# Nanobody edits against a phosphate transporter ATP-binding protein

The target was the ATP-binding protein of a phosphate ABC transporter from Actinomycetota, possibly just one domain of it. The modelled site combined a short helix, the strands beside it and nearby loops, a surface of nonpolar side chains interspersed with polar and charged ones. All structures and effects on binding described here were predicted by computation, and none was measured in an experiment.

Target sequence: MAHPSDRAGPRHADGPVFTFTGVGVRRAQRWTLRAVTAEVPGTGVTAVVGPSGAGKTTLLRLCNRLDVPDAGVVSFRGHDVAALDPLRLRRQVGMVFQRPTVFGGTVRDNLLVARPGAAEEDLVGALRGVAVGPELLDQPAGQLSGGEAQRVCLARTLITEPEVLLLDEPTSALDAGARMAFERLVAELVRRGLPALWVTHDLDQLHRVADHVLVVAAGQLLHAGPAAALSDQPDVLALLRSGTGDHEVRTDGATAREQGRKQP

Starting nanobody (VHH) sequence: QVQLVESGGGLVQPGGSLRLSCAASGFTSSESFMTWVRQAPGKGPEWIAVITPSGLTSRTDSTKGRFTISRDNAKNTLYLQMTSLKPEDTALYYCAKRDTDRYGYSYRGPGTQVTVSS

Computed backbone of the complex, before any changes:
Amino acid sequence: MAHPSDRAGPRHADGPVFTFTGVGVRRAQRWTLRAVTAEVPGTGVTAVVGPSGAGKTTLLRLCNRLDVPDAGVVSFRGHDVAALDPLRLRRQVGMVFQRPTVFGGTVRDNLLVARPGAAEEDLVGALRGVAVGPELLDQPAGQLSGGEAQRVCLARTLITEPEVLLLDEPTSALDAGARMAFERLVAELVRRGLPALWVTHDLDQLHRVADHVLVVAAGQLLHAGPAAALSDQPDVLALLRSGTGDHEVRTDGATAREQGRKQP
Amino acid sequence: QVQLVESGGGLVQPGGSLRLSCAASGFTSSESFMTWVRQAPGKGPEWIAVITPSGLTSRTDSTKGRFTISRDNAKNTLYLQMTSLKPEDTALYYCAKRDTDRYGYSYRGPGTQVTVSS
């Protein structure tokens, strides 16, 4: 059965799904994010990339109020998320975590947590929508492979009919085959009108999945724009390549590691 | 008002060294992404190095590790240490502040000339 809301429902035509305006997040007197102003387009995949510790996951968590800004405003479809009902927001803004967050019990039990009144055909359809057979419904969720667990988590998120997906390194623990399968599933969802915000450290993955990119470094937005235009930003690319293999660098009295010294 | 003023250029023999300075005023340089760029006669601008607010640095491969960006936060000053200079390094060198609102470099200094000649 085709889901009626996949193409229907009020969407702001070509407007951003999220807007960050001067956003800051402070933890223990340090800015994890500082003065971030950006828009997430209402279509396609927007990748969030940057060095380790740059604030990428924090940015994602602001979108569904798992984190709260200390400065600035985060808007969902033009509405300040701080003024929205958080339970309703979390159904509208679906999230898939880096490590599969399966609950105890069966796959069926996991889907019913998200949609308690779901009929058998809805449960089967949700699994079919993520290329998982219905025979897994009665399997213990704790016994799934990593790829199956991530797709079950995606199905659990999708059964609530979200308006946007937040993906926090969703394939980092998957083998290449499972990663490509997950990427294709998300691409199909996005083609049908479900925008996605996708945190990744993998620049090859960015090239495969992203229409737009946000580059975060040192808690600040370093670049935003079409993913295809990233090649015009040599300093950004250099920072991204250096950050993929290195630990956090500190400036004020701590030992610093120059990333250029490690590259040919 | 944002100002950047470069100094330390000059005439140097091949194989020599120079340290360029960029005095910043009107903003705190340690809170910005700062870069060095050069422009040789008849060529477009070429990005050389960047330093982030956290002190992470990166540099262009074309200089093969001979140029190092750094800063002194107490003096609000950015540096480019250049070594093993070659005639092809002859250019106008300037520092720039990355514009977080426009995702580019809106502020730059007038530059300092480096000439590497036998």

Residues are numbered sequentially along each chain, with no antibody numbering scheme.

At the start, the nanobody's framework residue W47 and CDR2 residues V50, T52, L56 and S58 covered the target helix around P234, D235, A238 and L239. In CDR1, F33 lay against target A217, Q220 and L222, and E31 formed a salt bridge with target R34. In CDR3, R98 and Y105 converged on target D235, while Y103 rested along target L221, H223 and A224. A script chose the edits, and each design was built from and compared with the current lead, the best design up to that point.

## CDR2 and the target loop at A218

S54→D was predicted to strengthen binding. The serine in CDR2 had only grazed target A218, whereas the aspartate settled against it as the nanobody shifted. Alanine offers no charge to pair with, so the gain may have come from the fit of a somewhat larger side chain that remained comfortable near solvent. This design became the current lead.

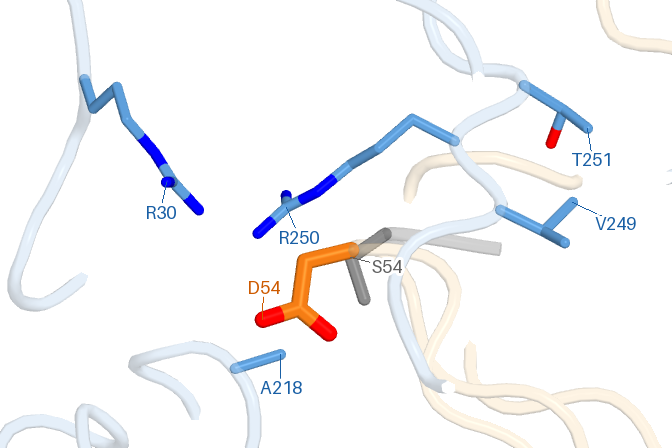
S54→D near target R30, A218 and V249 to T251, with the old side chain in gray, the new one in orange and target residues in blue. Only one of the repeated predictions is pictured each time, with dashes for its possible hydrogen bonds; the description keeps to bonds found in a majority of the models.

V50→F with D54→L was predicted to weaken binding. V50 had sat against D235 and L239 on the target helix, while phenylalanine kept D235 but exchanged L239 for target L222. Leucine at 54 met target A218 just as aspartate had. The ring may have been too bulky beside the helix, although the lost charge at 54 could also have mattered. Neither edit was kept.

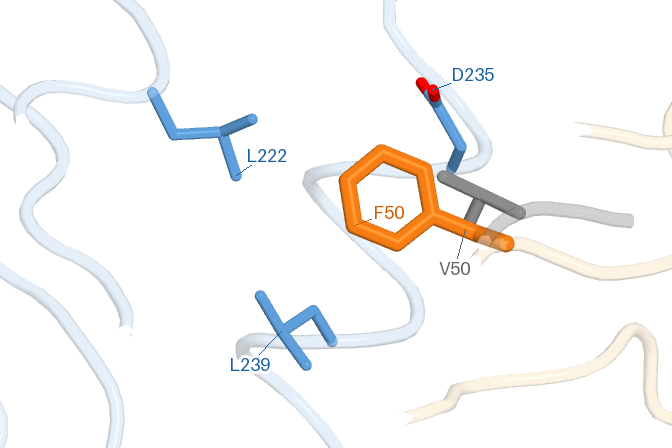
V50→F beside target L222, D235 and L239.

The design with P53→I and T57→H came out behind in the prediction. Proline had contacted target A218, and isoleucine, in an altered pose, reached target R34 and Q220 as well. Position 57 stayed marginal, trading faint contact with target S242 and H247 for a brush with R250. The wider contacts did not explain the result, but proline's rigid ring may have helped shape CDR2. The current lead was unchanged.

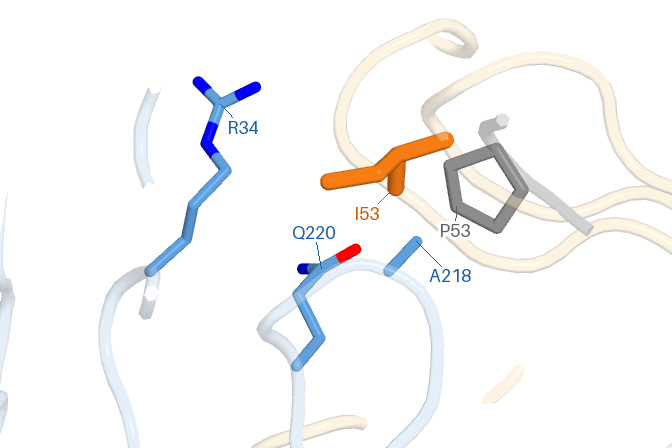
P53→I with target R34, A218 and Q220.

## The target helix and the flanking loops

Combining E31→V with S58→I was predicted to be neutral. Valine in CDR1 gave up the salt bridge to target R34 but retained the backbone hydrogen bond to target Q220. Isoleucine in CDR2 lost serine's hydrogen bond to the backbone of target A238 and lay against A238, L239 and S242. As the nanobody moved, its V50 and T52 lost their helix contacts. New nonpolar contact may have offset these losses, or they may have cost little. The edits were not carried forward.

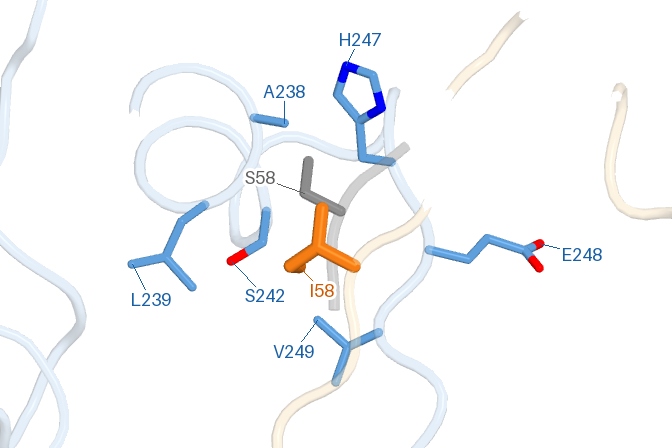
S58→I among target A238, L239, S242 and H247 to V249.

S58→A together with D101→N was predicted to improve binding. Alanine also gave up the hydrogen bond to target A238, yet stayed against A238 and L239, a nonpolar patch suited to a methyl group. In CDR3, D101 had made no lasting contact, while asparagine lightly touched target A35 and T37. The pose adjusted, bringing the nanobody's T100 onto target L221. Removing a charge may have let CDR3 approach the strands, but neither edit could be credited alone. Both joined D54 in the current lead.

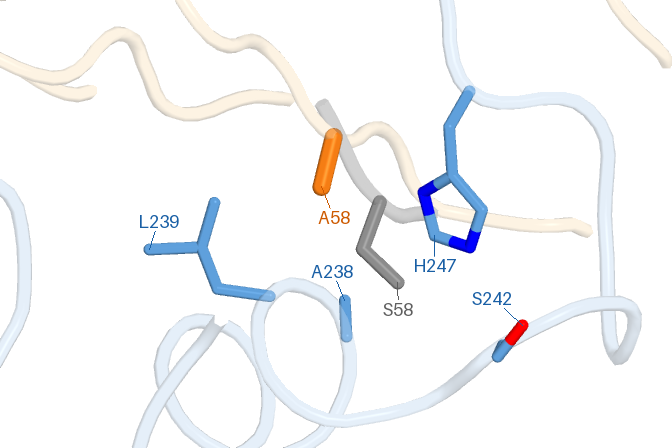
S58→A with target A238, L239, S242 and H247.

## CDR3 along the target strands

T100→V came out level with the current lead in the prediction. Replacing threonine's hydroxyl with a methyl preserved contact with target L221 and added L222, as might be expected of valine among leucines. The nanobody repositioned, its G55 gaining a main-chain hydrogen bond with target E248 and its Y103 losing touch with target H223. These changes brought no net advantage, and T100 stayed.

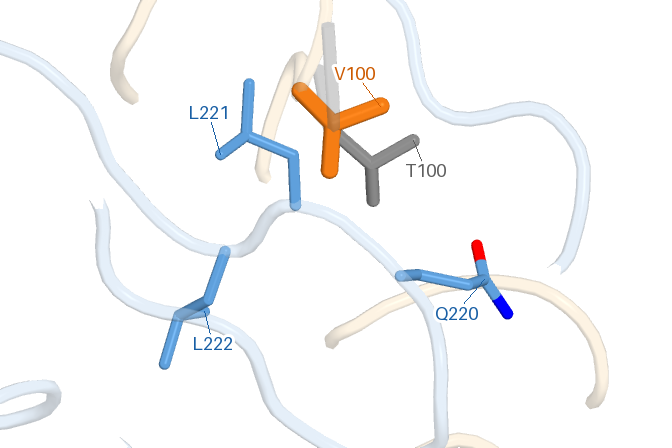
T100→V next to target Q220, L221 and L222.

Pairing T100→V with Y103→G was predicted to leave binding about the same. Valine again reached target L221 and L222. Glycine removed the ring that had rested on target H223 and A224, leaving only a slight contact with Q233. Elsewhere, the nanobody's I51 met target E248, while its G55 and T57 made main-chain hydrogen bonds with target E248 and D246, respectively. Comparison with T100→V alone suggested that the ring was dispensable here, though the new CDR2 contacts may have compensated. Neither edit was adopted.

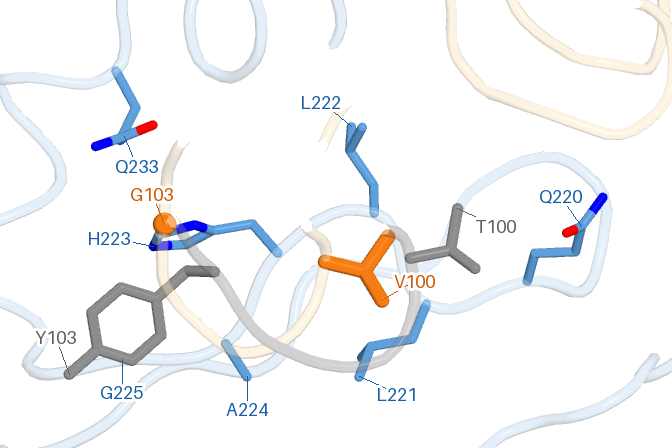
T100→V and Y103→G along target Q220 to G225 and Q233.

I51→P with Y103→H was predicted to be strongly deleterious. Histidine replaced tyrosine's contacts at target H223 and A224 with a hydrogen bond to Q233. Position 51 had no stable target contact before or after, but its neighbour V50 lost target L239, while the nanobody's T100 gained target L222. Since position 103 had tolerated even glycine, proline was the likelier cause: it lacks a backbone NH and could have distorted the strand entering CDR2. The edits were not tested separately, and both were dropped.

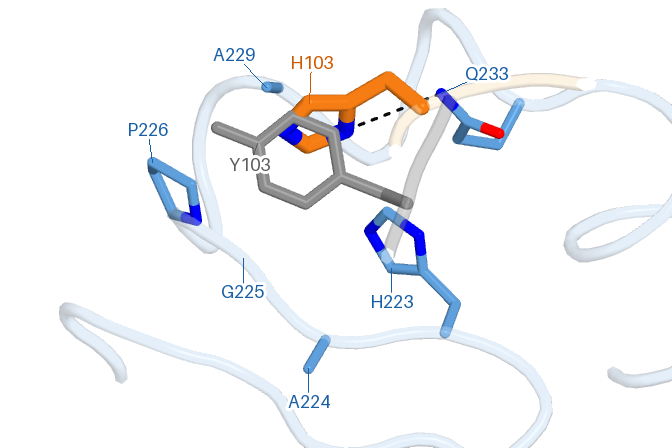
Y103→H near target H223, A224 and Q233, with the old nanobody laid onto the new pose.

## Around target R34, Q220 and L221

P53→L plus R59→K was predicted to impair binding. Leucine contacted target Q220 in place of A218, and the nanobody's E31 lost its backbone hydrogen bond to that glutamine. Neither arginine nor lysine at 59 held a contact with the target. As with isoleucine, the result was consistent with a structural role for P53, although each replacement had come with another edit. The current lead stood.

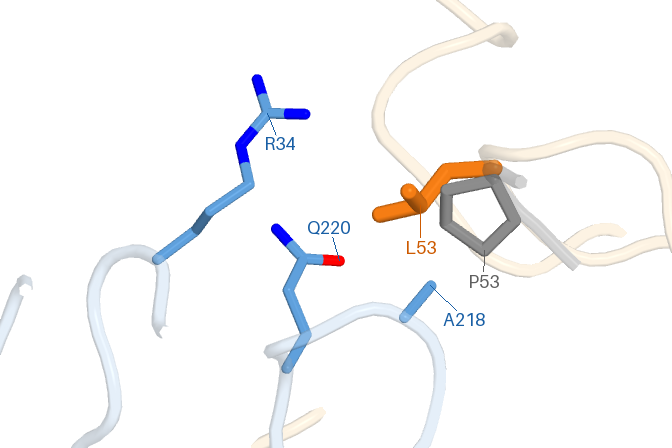
P53→L beside target R34, A218 and Q220.

E31→W made no appreciable difference to predicted binding. The salt bridge with target R34 gave way to tryptophan lying against that arginine, and the backbone hydrogen bond to target Q220 persisted. Aromatic rings can interact favorably with arginine, so one interaction may have replaced another. Given the earlier neutral design with valine, this side chain may also simply have mattered little. E31 was retained.

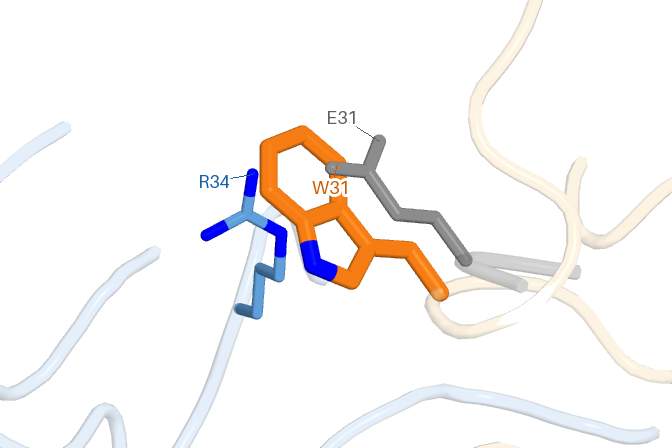
E31→W with target R34.

The design carrying G55→Y and T100→F came out behind in the prediction. G55 had skimmed target V249, whereas tyrosine found no consistent partner. Phenylalanine contacted target L221, as the much smaller threonine already had. In the changed pose, the nanobody's L56 lost target L239 and its Y103 lost target A224. Either ring might have displaced neighbouring residues, and CDR2 might have needed glycine's backbone freedom. Both edits were set aside.

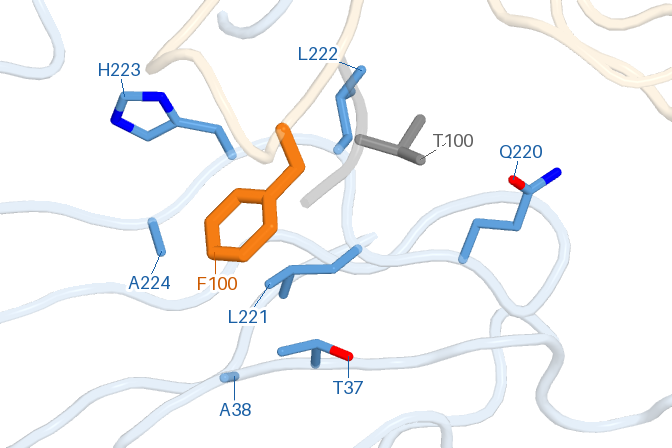
T100→F near target T37, A38 and Q220 to A224.

## Target D235 and the rim of the interface

E31→D with R98→G was predicted to weaken binding severely. The nanobody could no longer be placed reliably on the target, so no new contacts could be assigned. In the current lead, R98 had lain against target L222 and D235, hydrogen-bonded to Q233 and formed a salt bridge with D235. Glycine could supply none of these side-chain interactions. Aspartate at 31 kept the charge that had paired with target R34, at a position that had tolerated larger changes, so losing the arginine was the probable cause. The design was discarded.

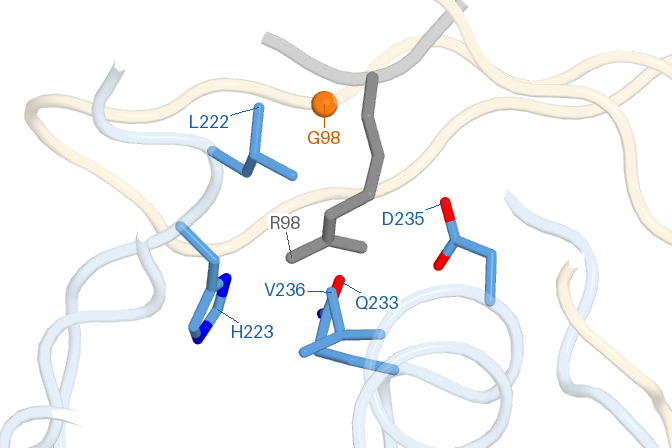
R98→G with target L222, H223, Q233, D235 and V236.

S106→G was predicted to be neutral. Neither residue at this CDR3 position engaged the target in a sustained way. Although the pose moved, the serine hydroxyl seemed to have contributed little, and the edit was not kept.

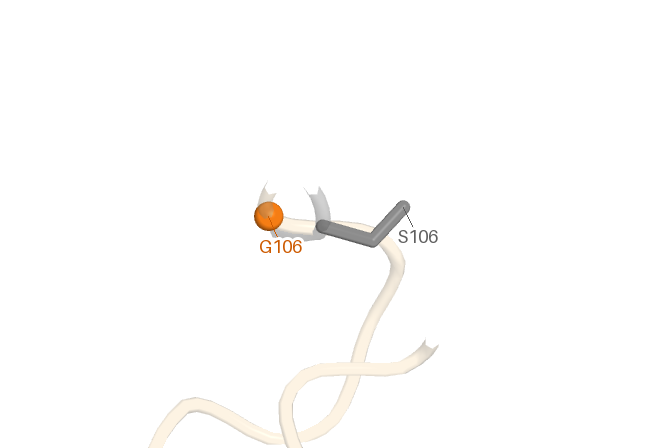
S106→G, with no target residue close enough to be drawn.

T57→K left the prediction essentially unchanged. Threonine had made glancing contact with target L239 and V249, and lysine made similarly slight contact with target L239, S242 and E248. No salt bridge with that glutamate appeared, a reminder that opposite charges near each other need not form a stable pair. The current lead kept T57.

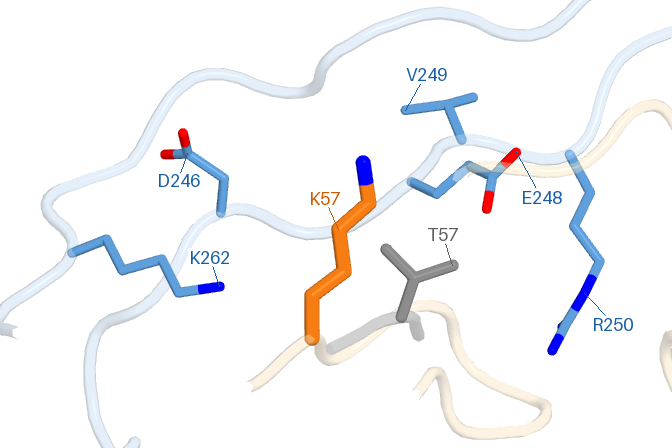
T57→K near target D246, E248, V249, R250 and K262.

D54→S combined with D99→N was predicted to be deleterious. Returning to serine loosened the contact with target A218. In CDR3, asparagine just reached target L222, where aspartate had had no regular partner, and the nanobody's Y103 exchanged target A224 for Q233. The loss agreed with the earlier predicted advantage of aspartate over serine at 54, though it left the effect of D99→N unresolved. This design was not carried forward.

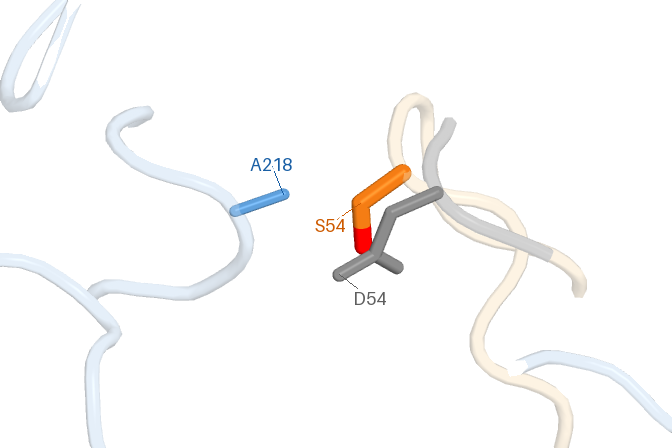
D54→S beside target A218.

## CDR3 over target L222 to A224

With R59→Y and R98→H, the design came out far behind in the prediction. Tyrosine at 59 only brushed target V249. Histidine kept contact with target L222 and hydrogen-bonded to D235, but lost arginine's salt bridge and its hydrogen bond to target Q233. Histidine is shorter and mostly uncharged at neutral pH. Together with the glycine result, this suggested that position 98 needed both reach and positive charge, although neither replacement was made alone. The current lead remained in place.

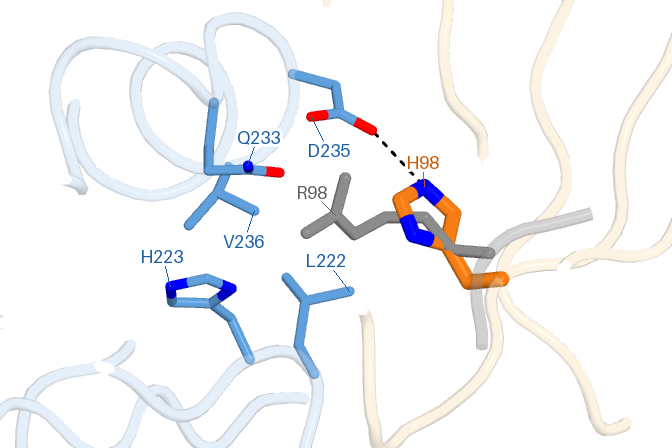
R98→H among target L222, H223, Q233, D235 and V236.

D99→N with Y103→N was predicted to be beneficial. Tyrosine had simply rested on target H223 and A224, whereas asparagine stayed against H223 and hydrogen-bonded both to it and to the backbone of A224. Position 99 went from no persistent contact to a light touch on target L221 and L222. As the nanobody resettled, its T100 met target Q220, its N101 hydrogen-bonded to the backbone of target A35, and its T57 gained a backbone hydrogen bond to target S242. Small neutral amides can both donate and accept hydrogen bonds, which may have suited the exposed strand backbone. The separate contributions were unknown, and both edits entered the current lead.

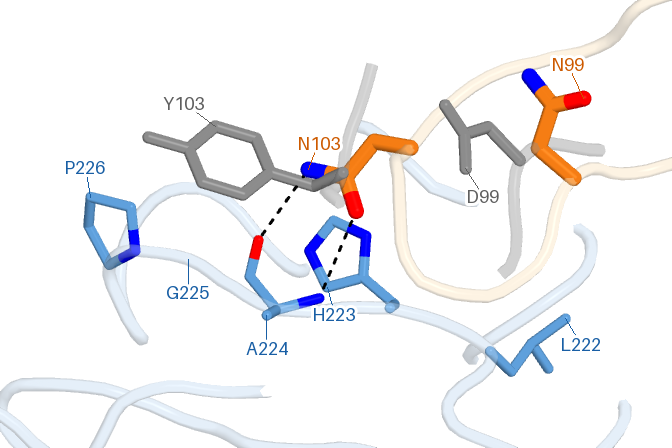
Y103→N and D99→N along target L222 to P226.

## The whole interface

That last design was the best overall, carrying S54→D, S58→A, D99→N, D101→N and Y103→N. It came out far ahead of the start in the prediction, with a confidently modelled interface.

Final nanobody sequence: QVQLVESGGGLVQPGGSLRLSCAASGFTSSESFMTWVRQAPGKGPEWIAVITPDGLTARTDSTKGRFTISRDNAKNTLYLQMTSLKPEDTALYYCAKRNTNRNGYSYRGPGTQVTVSS

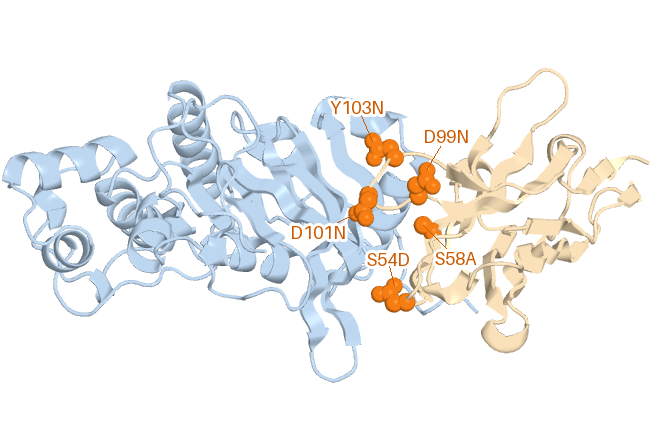
The whole final complex, with the target in pale blue, the nanobody in pale orange and the side chains that differ from the start as orange spheres.

## What this target wants from a binder

The predictions favored a long, positively charged side chain at nanobody position 98, where arginine spanned target L222, Q233 and D235, with the nanobody's Y105 also bonding to that aspartate. Around this centre they favored largely nonpolar cover: W47, V50, T52, L56 and a small A58 on the target helix, and F33 against target A217, Q220 and L222. Of these surrounding positions only 50 and 58 were varied, so the case for the others rested on contacts alone.

At target A218, the predictions favored proline at nanobody position 53 and aspartate at 54. Along the target strands they favored designs with neutral polar CDR3 residues: asparagine at 99, 101 and 103, the latter two hydrogen-bonding to the target backbone. Nanobody positions 31, 57 and 106 each accepted a substitution with little predicted change, and threonine or valine served equally at 100.

Above all, the predictions argued against replacing the nanobody's R98 or placing proline at 51. They also disfavored designs that removed P53 or put bulky rings at 50, 55 or 100. Each of these warnings came from paired edits, so the blame on any single position remained an inference.